The target was a DUF721 domain-containing protein from Kosmotoga, possibly a single domain of it. Its binding site combined a helical face of hydrophobic side chains and lysines, a neighbouring strand, and the loop at the N terminus.

Target sequence: MKWNHQSLDKIFESLSGSNPFFKKLKVLLLQNNWEKIVGTPNAMHTQIENFFDGKLFVSADDGVWLNELRMREKEILKRIHEELHGDFVRKIIFIPKKSK

The binder was a nanobody of 126 residues, with this starting sequence: DVQLVESGGGLVQAGGSLRLSCAASGFTFSKYDMYWGRQAPGKGREWVSGINSSGSTTAYASSVKGRFTISRDNAKNTLYLQMNNLKPEDTALYYCVKVDLNDSSSGGIRILPTYWGQGTQVTVSS

The predicted pose of the binder on its target:
């Protein structure tokens, strides 16, 4: 399933502060723009699972993808910072996908 | 059982207006943030607008800001989208969405399964 790319800075420009609604919206919009951030092959094999205390939890569907993604964490994090215009996400935790 | 039923779509000329409604049931509507999404022919899904559980906070995609207004009536379990100054590029299947986000007291957000309505078609002719 393909998501349209939407400009996050235009959306976030109208959002204020630490309002819980805007925190949730940032996570949702990060999910919606995930393919733009990590590229199509990575997006096809990954899923955002959770966000906690600046940590974004991302599952991958096999060990080859997990190893590649962990090696590229700093690169992916840099792209997230560019998209969100800040350090909302401070770390990415790559985990195996559990479910069907 | 969560049900989301959209209505109010139709055929309208550019510059016209439509008001979409989404009737919600099967959950405590007033406790959940809601949003509108759309899917145009040949394109992926696009986030359009969102509103928090009380209705006090709203957000819009840049493509619709100033033209669309999201609102909710928690007494009627209904979400609305007022669409003004419609353009041909607004042509899409519009659907309301219940997003289950688990926001624990420790600040965690878990993305749970998203519930989608069947959608209502909006077609804007030039």
């Amino acid at each position: 399933m393909k998501w349209n790319h939407q400009s996050l800075d235009k959306i976030f420009e109208s959002l204020s502060g630490s309002n819980p609604f805007f925190k949730k919206l940032k996570v949702l919009l990060l999910q919606n723009n995930w393919e733009k951030i990590v590229g199509t092959p990575n997006a096809m094999h990954t899923q955002i699972e959770n966000f906690f205390d600046g940590k974004l939890f991302v599952s991958a569907d096999d060990g080859v993808w997990l190893n590649e993604l962990r090696m590229r964490e700093k690169e992916i994090l840099k792209r997230i910072h560019e998209e969100l215009h800040g350090d909302f996400v401070r770390k990415i935790i790559f985990i195996p996908k559990k479910s069907k | 059982d969560v049900q989301l039923v959209e209505s109010g779509g139709g055929l309208v000329q550019a510059g016209g207006s439509l008001r979409l409604s989404c009737a919600a049931s099967g959950f405590t509507f007033s406790k959940y943030d809601m949003y509108w999404g759309r899917q145009a022919p040949g394109k992926g899904r696009e986030w359009v607008s969102g509103i928090n559980s009380s209705g006090s906070t709203t957000a819009y995609a840049s493509s619709v800001k100033g033209r669309f207004t999201i609102s909710r009536d928690n007494a009627k379990n209904t979400l609305y989208l007022q669409m003004n100054n419609l353009k041909p590029e607004d042509t899409a299947l519009y659907y309301c969405v219940k997003v289950d986000l688990n926001d624990s007291s420790s600040g965690g957000i878990r993305i749970l399964p998203t519930y989608w309505g069947q959608g209502t078609q909006v077609t804007v002719s030039s």

All structures and binding effects described here were predicted by computer, and none was measured at the bench. Residues are numbered sequentially along each chain, without an antibody numbering scheme.

At the outset, the binder's D33, N52 and T57 surrounded target F21, while its Y35 and V99 lay against target L28. In CDR3, I109 and I111 packed on the helical face and made backbone hydrogen bonds to the target strand at F51 and E49. Framework residues G44 to W47 ran alongside the target's N-terminal loop. Each round mutated the incumbent, the best design up to that point, and was judged against it.

The first round, I109V in CDR3, left predicted affinity about the same. Valine kept the packing on target K23, K24 and V27 and the backbone bond to F51, but no longer packed on F51. Some framework contacts with the target's N terminus also lapsed. A shorter hydrophobic side chain appeared adequate, and the starting design remained the incumbent.

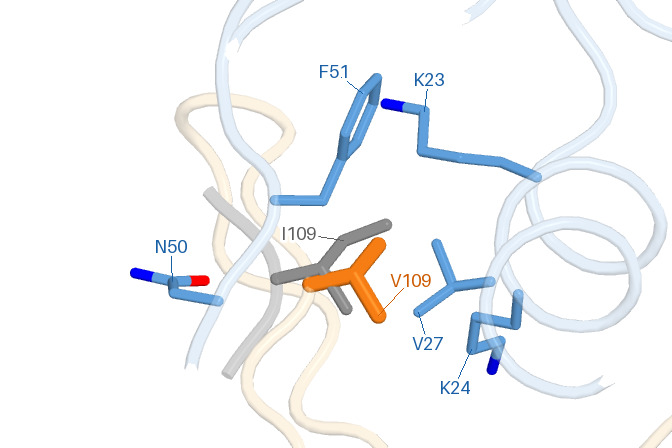
I109V near target K23, K24, V27 and F51, with the old side chain in gray, the new one in orange and target residues in blue. Only one of the repeated predictions is pictured each time, with dashes for its possible hydrogen bonds; some don't hold up in repeat predictions, and the text doesn't count them.

With G50D+D103N, in CDR2 and CDR3, predicted affinity decreased sharply. Binder G50 had only grazed target F21, and D103 had grazed target K24. The variant could not be placed reliably on the target. An aspartate beside the F21 ring may have been costly to bury, but the two mutations were not separated.

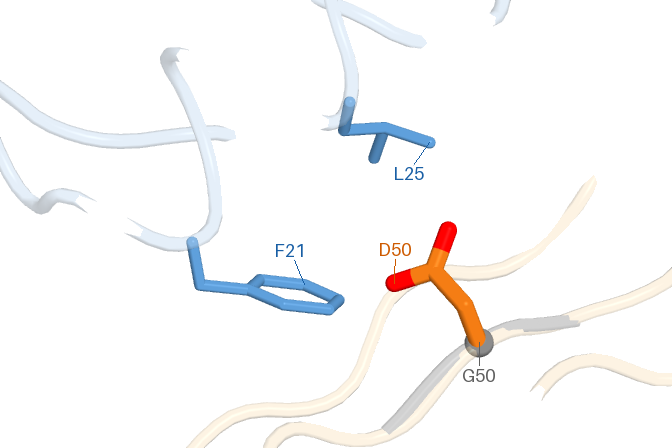
G50D, laid onto the earlier design's pose, with target F21 and L25.

T57S+I111F made little difference to predicted affinity. In CDR2, serine kept target F21, let go of F22 and hydrogen-bonded to N19. In CDR3, phenylalanine added target L28 to the contacts with V27, Q31 and I48, but lost the backbone bond to E49. Salt bridges also formed from binder D33 and D103 to target K24 and K23, respectively. Gains and losses may have cancelled, and the pair was not kept.

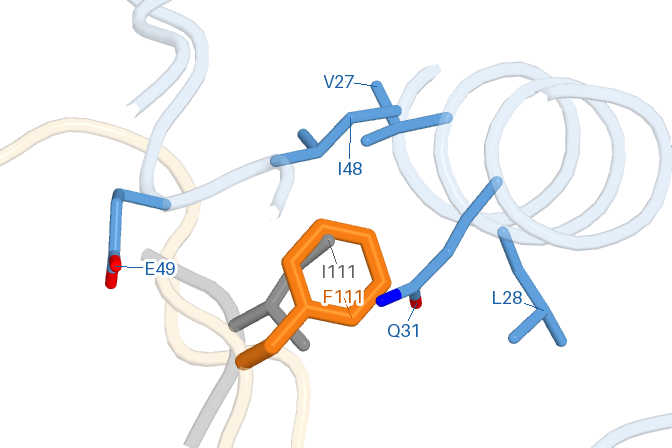
I111F with target V27, L28, Q31, I48 and E49.

Predicted affinity was much lower for N52W+I109L. The original residues had packed on target F21 and on the K23, K24, V27 and F51 patch, respectively, and no dependable binding mode emerged for the variant. Tryptophan might have crowded F21, or leucine's different branching might have fitted the patch poorly.

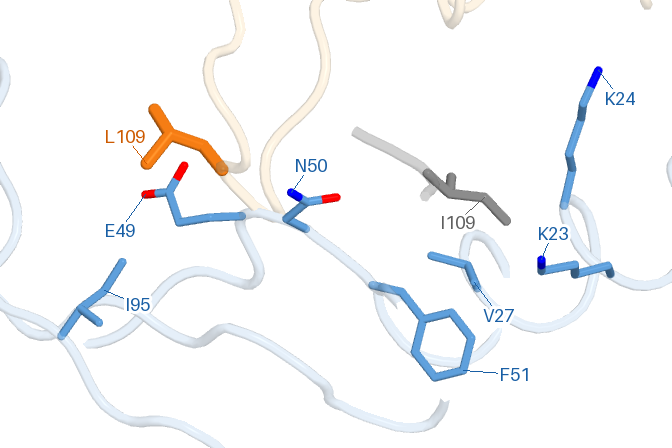
I109L, superimposed on the earlier design's pose, with target K23, K24, V27 and F51.

Y35W+I51F, in CDR1 and CDR2, lowered predicted affinity. Binder Y35 had rested on target L28, whereas I51 had scarcely reached target F21. Both replacements added bulk, which may have disturbed the binding face, but the modelled complex was too uncertain to show how.

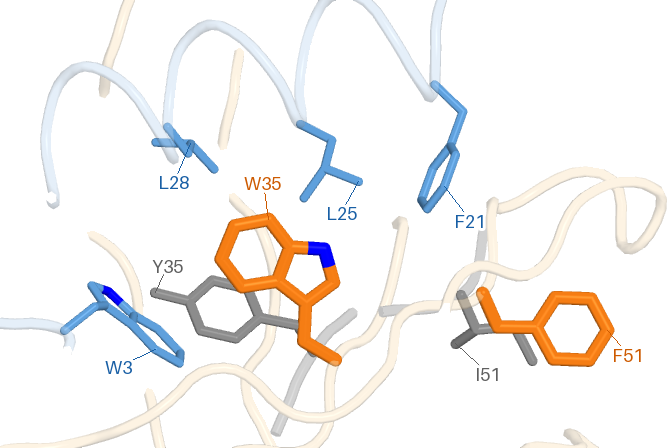
Y35W+I51F with target W3, F21, L25 and L28.

D33V alone, in CDR1, caused a large decrease in predicted affinity and left no reliable pose. The aspartate had packed on target F21, which might have seemed a good partner for valine. However, it also lay near target K24, so removing its negative charge plausibly sacrificed an electrostatic attraction.

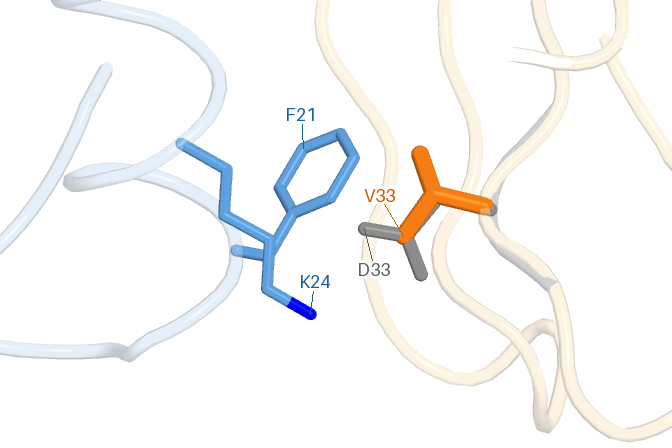
D33V, placed on the earlier design's pose, with target F21 and K24.

For Y35G+R110K, predicted affinity was lower, and the binder's position became uncertain. Glycine removed the ring that had covered target L28, while the CDR3 mutation preserved the charge of a residue that only brushed target E49 and N50. The missing ring was the likelier cause, though it was not tested alone.

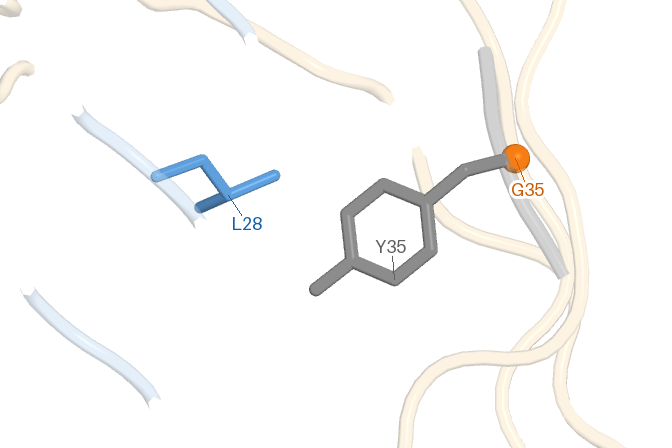
Y35G, overlaid on the earlier design's pose, with target L28.

N52I in CDR2 decreased predicted affinity. The asparagine had packed against target F21, and isoleucine gave no trustworthy complex. Being next to an aromatic ring was evidently not enough to favor a hydrophobic residue; the asparagine's shape or polar amide may have mattered.

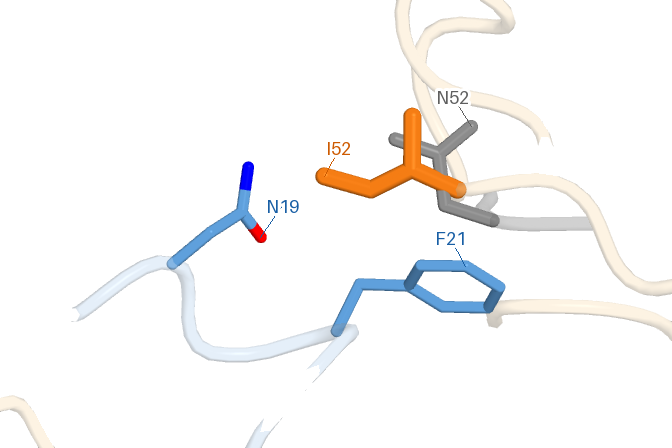
N52I with target N19 and F21.

After I109D, predicted affinity fell steeply and no convincing pose remained. Isoleucine had lain against target V27, F51, K23 and K24. Although lysines are positive at their tips, their stems are hydrocarbon. Given that valine had been tolerated, this pocket probably called for nonpolar packing, which a carboxylate could not supply.

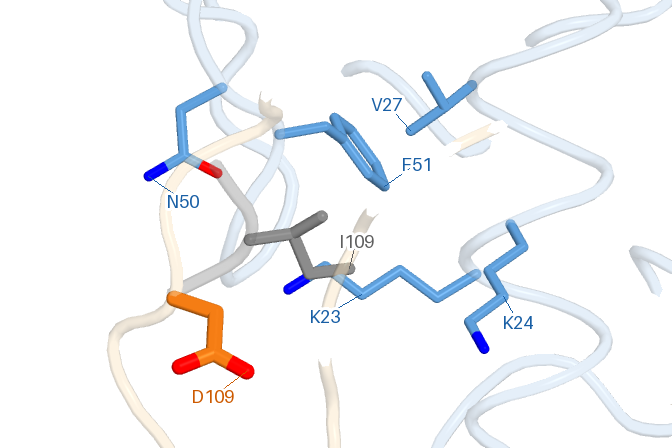
I109D with target K23, K24, V27 and F51.

D33T also gave much lower predicted affinity, with no settled placement on the target. Threonine offered a hydroxyl where aspartate had met target F21, yet it fared as poorly as valine. Both replacements were uncharged and branched at the beta carbon, so charge, shape or both could have explained the preference for aspartate.

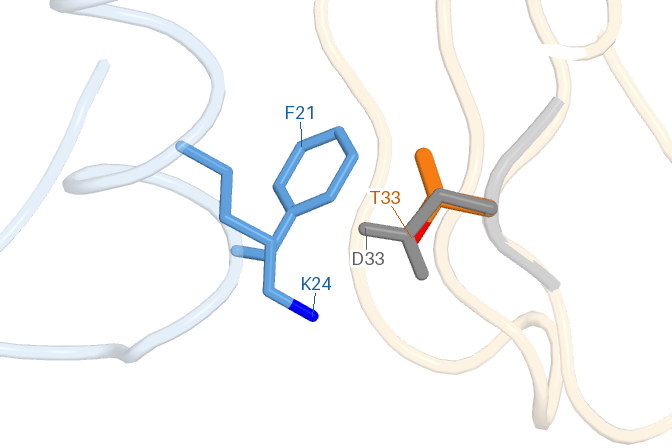
D33T, set on the earlier design's pose, with target F21 and K24.

R110Q+I111V in CDR3 left predicted affinity essentially unchanged. Glutamine, like arginine, only skimmed target E49 and N50. Valine kept target Q31 and the backbone bond to E49, exchanging packing on V27 and I48 for packing on E49. Framework S62 gained hydrogen bonding to target K10. Both positions seemed tolerant, but the incumbent stayed.

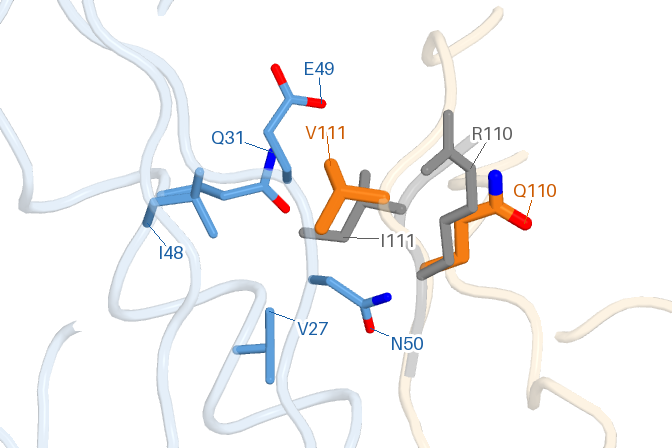
R110Q+I111V with target V27, Q31, I48, E49 and N50.

Predicted affinity held level with S106Y in CDR3. The tyrosine ring made no more than the glancing contact that serine had made with target F52. Elsewhere, binder D33 formed a salt bridge to target K24 and binder W47 lost target L29. The mutation was not retained.

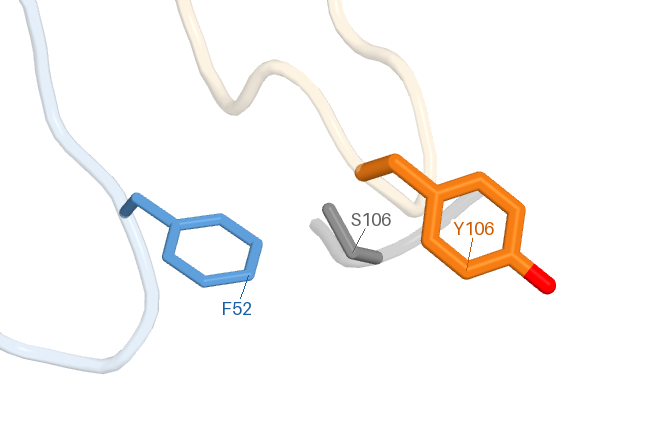
S106Y with target F52.

G108R, also in CDR3, increased predicted affinity. Glycine had been marginally in contact with target N50, F51 and F52, whereas arginine hydrogen-bonded to N50 and packed on N50 and F52. Its long stem and polar tip apparently suited a strand presenting both a ring and an amide. The salt bridge from binder D33 to target K24 appeared too, but it had already occurred in variants with no predicted gain. This design became the incumbent.

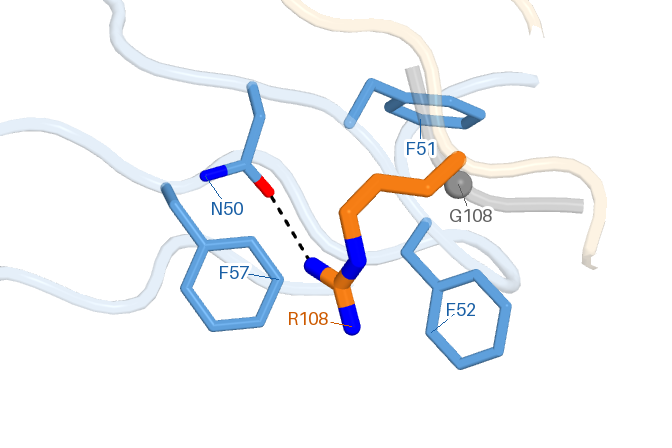
G108R with target N50, F51, F52 and F57.

Adding L101Y+T114Q in CDR3 produced a large increase in predicted affinity. Tyrosine packed on target K24, as leucine had. Threonine had lacked a steady partner, but the longer glutamine packed on target L28 and hydrogen-bonded to N32. Binder I109 and I111 gave up packing on target F51 and I48, respectively. The glutamine's reach offered one explanation and a ring against the lysine another, and both mutations were carried forward.

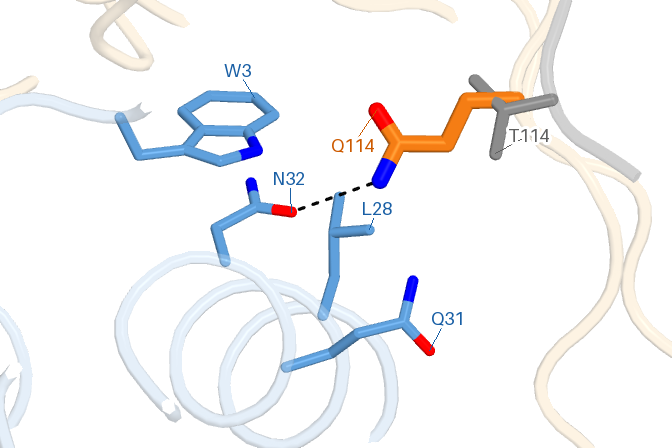
T114Q, with the old binder laid onto the new pose, near target W3, L28, Q31 and N32.

Predicted affinity was far lower with Y35R+G50F. In the incumbent, binder Y35 covered target F21, L25 and L28. Arginine packed on target W3 instead, and the phenylalanine at binder position 50 took over the vacated patch. Meanwhile, binder W47 lost target L25, V99 lost target L28, and Q114 lost its bond to target N32. Covering the same patch from another position seemed to unsettle the surrounding interface.

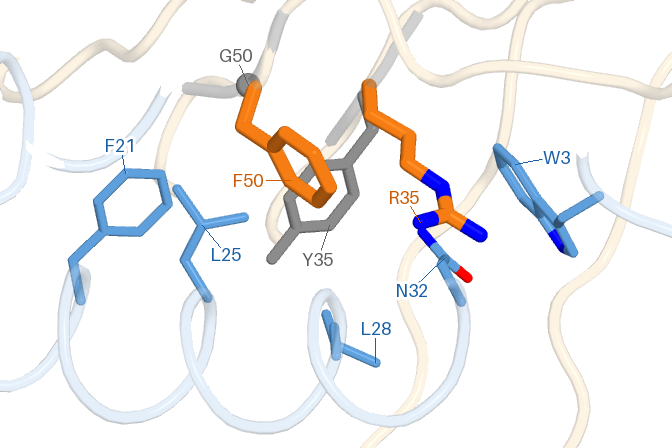
Y35R+G50F with target W3, F21, L25, L28 and N32.

N52S+Q114T reduced predicted affinity. Serine still packed on target F21, but the restored threonine lost the hydrogen bond to target N32 and hardly reached L28. This was consistent with a useful role for Q114, although the change at binder position 52 could also have contributed.

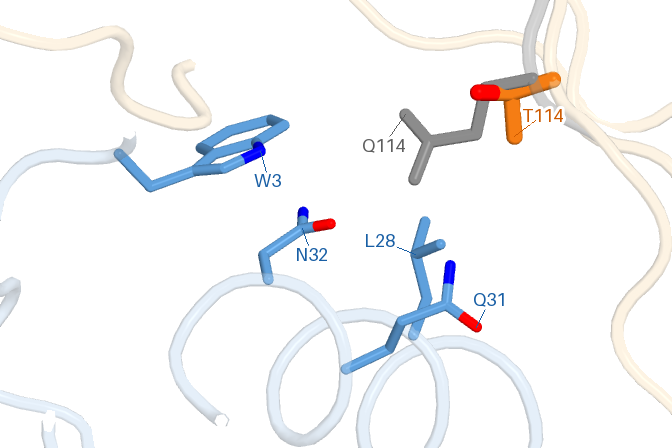
Q114T with target W3, L28, Q31 and N32.

With D103V+P113K in CDR3, predicted affinity was higher. Neither original residue had a steady target contact in the incumbent. Valine now packed on target K24, presumably along its hydrocarbon stem, while the new lysine found no lasting partner. Binder W47 gained target W3 and L28, and S106 gained target F52; binder Y35 and W47 lost target L25, and Q114 lost its bond to target N32. Replacing proline may have let the loop resettle, so the gain could not be assigned to valine alone. The pair entered the incumbent.

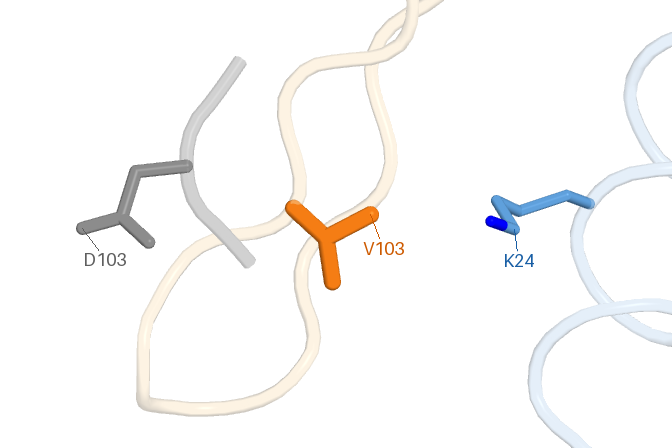
D103V with target K24.

T57Y+V99F, in CDR2 and CDR3, decreased predicted affinity greatly. Tyrosine kept target F21 and F22 and added packing and a hydrogen bond to N19, while phenylalanine stayed on target L28. Binder Y35 shifted from target F21 to L25, and the framework lost the bond from G44 to target N4 and the packing of W47 on target W3. The larger rings may have displaced the binder, but the contacts did not account well for so large a drop.

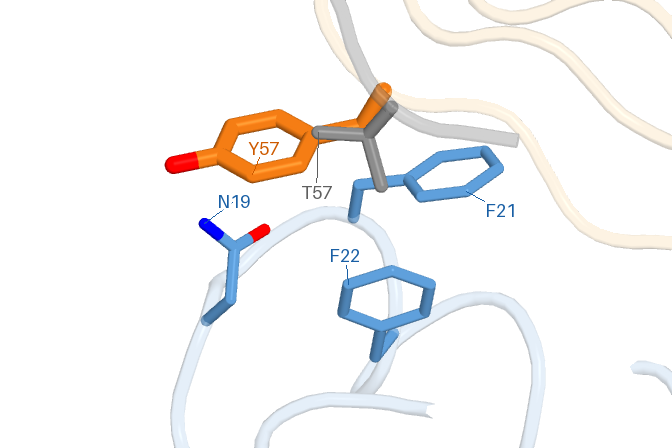
T57Y with target N19, F21 and F22.

The best design overall carried L101Y+D103V+G108R+P113K+T114Q, all in CDR3. Its predicted affinity was much higher than that of the starting design, and its interface was modelled with confidence.

Final sequence: DVQLVESGGGLVQAGGSLRLSCAASGFTFSKYDMYWGRQAPGKGREWVSGINSSGSTTAYASSVKGRFTISRDNAKNTLYLQMNNLKPEDTALYYCVKVDYNVSSSGRIRILKQYWGQGTQVTVSS

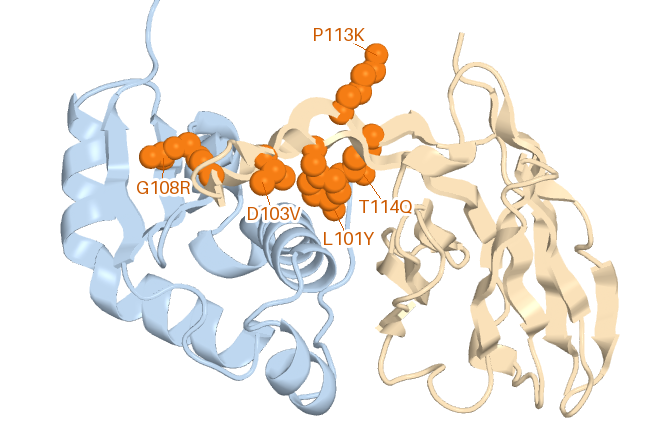
The whole final complex, with the target in pale blue, the binder in pale orange and side chains that differ from the start as orange spheres.

For this target, the predictions favored conserving the CDR1 and CDR2 surface around target F21 and L28. That meant aspartate at binder position 33, able to pair with target K24, along with tyrosine at 35, glycine at 50, asparagine at 52 and a small threonine or serine at 57. The evidence was most direct for 33 and 52, since the others were changed only in pairs. Binder G44 to W47 and W116 held the target's N-terminal loop, though they were never mutated.

In CDR3, the predictions favored isoleucine or valine at 109, with its backbone bonded to target F51, and accepted several hydrophobic residues at 111. The best design placed tyrosine at 101 and valine at 103 against target K24. It also used long polar side chains at the rim: arginine at 108 for target N50 and F52, and glutamine at 114, which ended up bonded to target Q31. The changes to avoid were a negative charge at 109, uncharged branched residues at 33, and probably extra bulk at 35, 50, 52, 57 or 99, where added contacts were no guarantee of higher predicted affinity.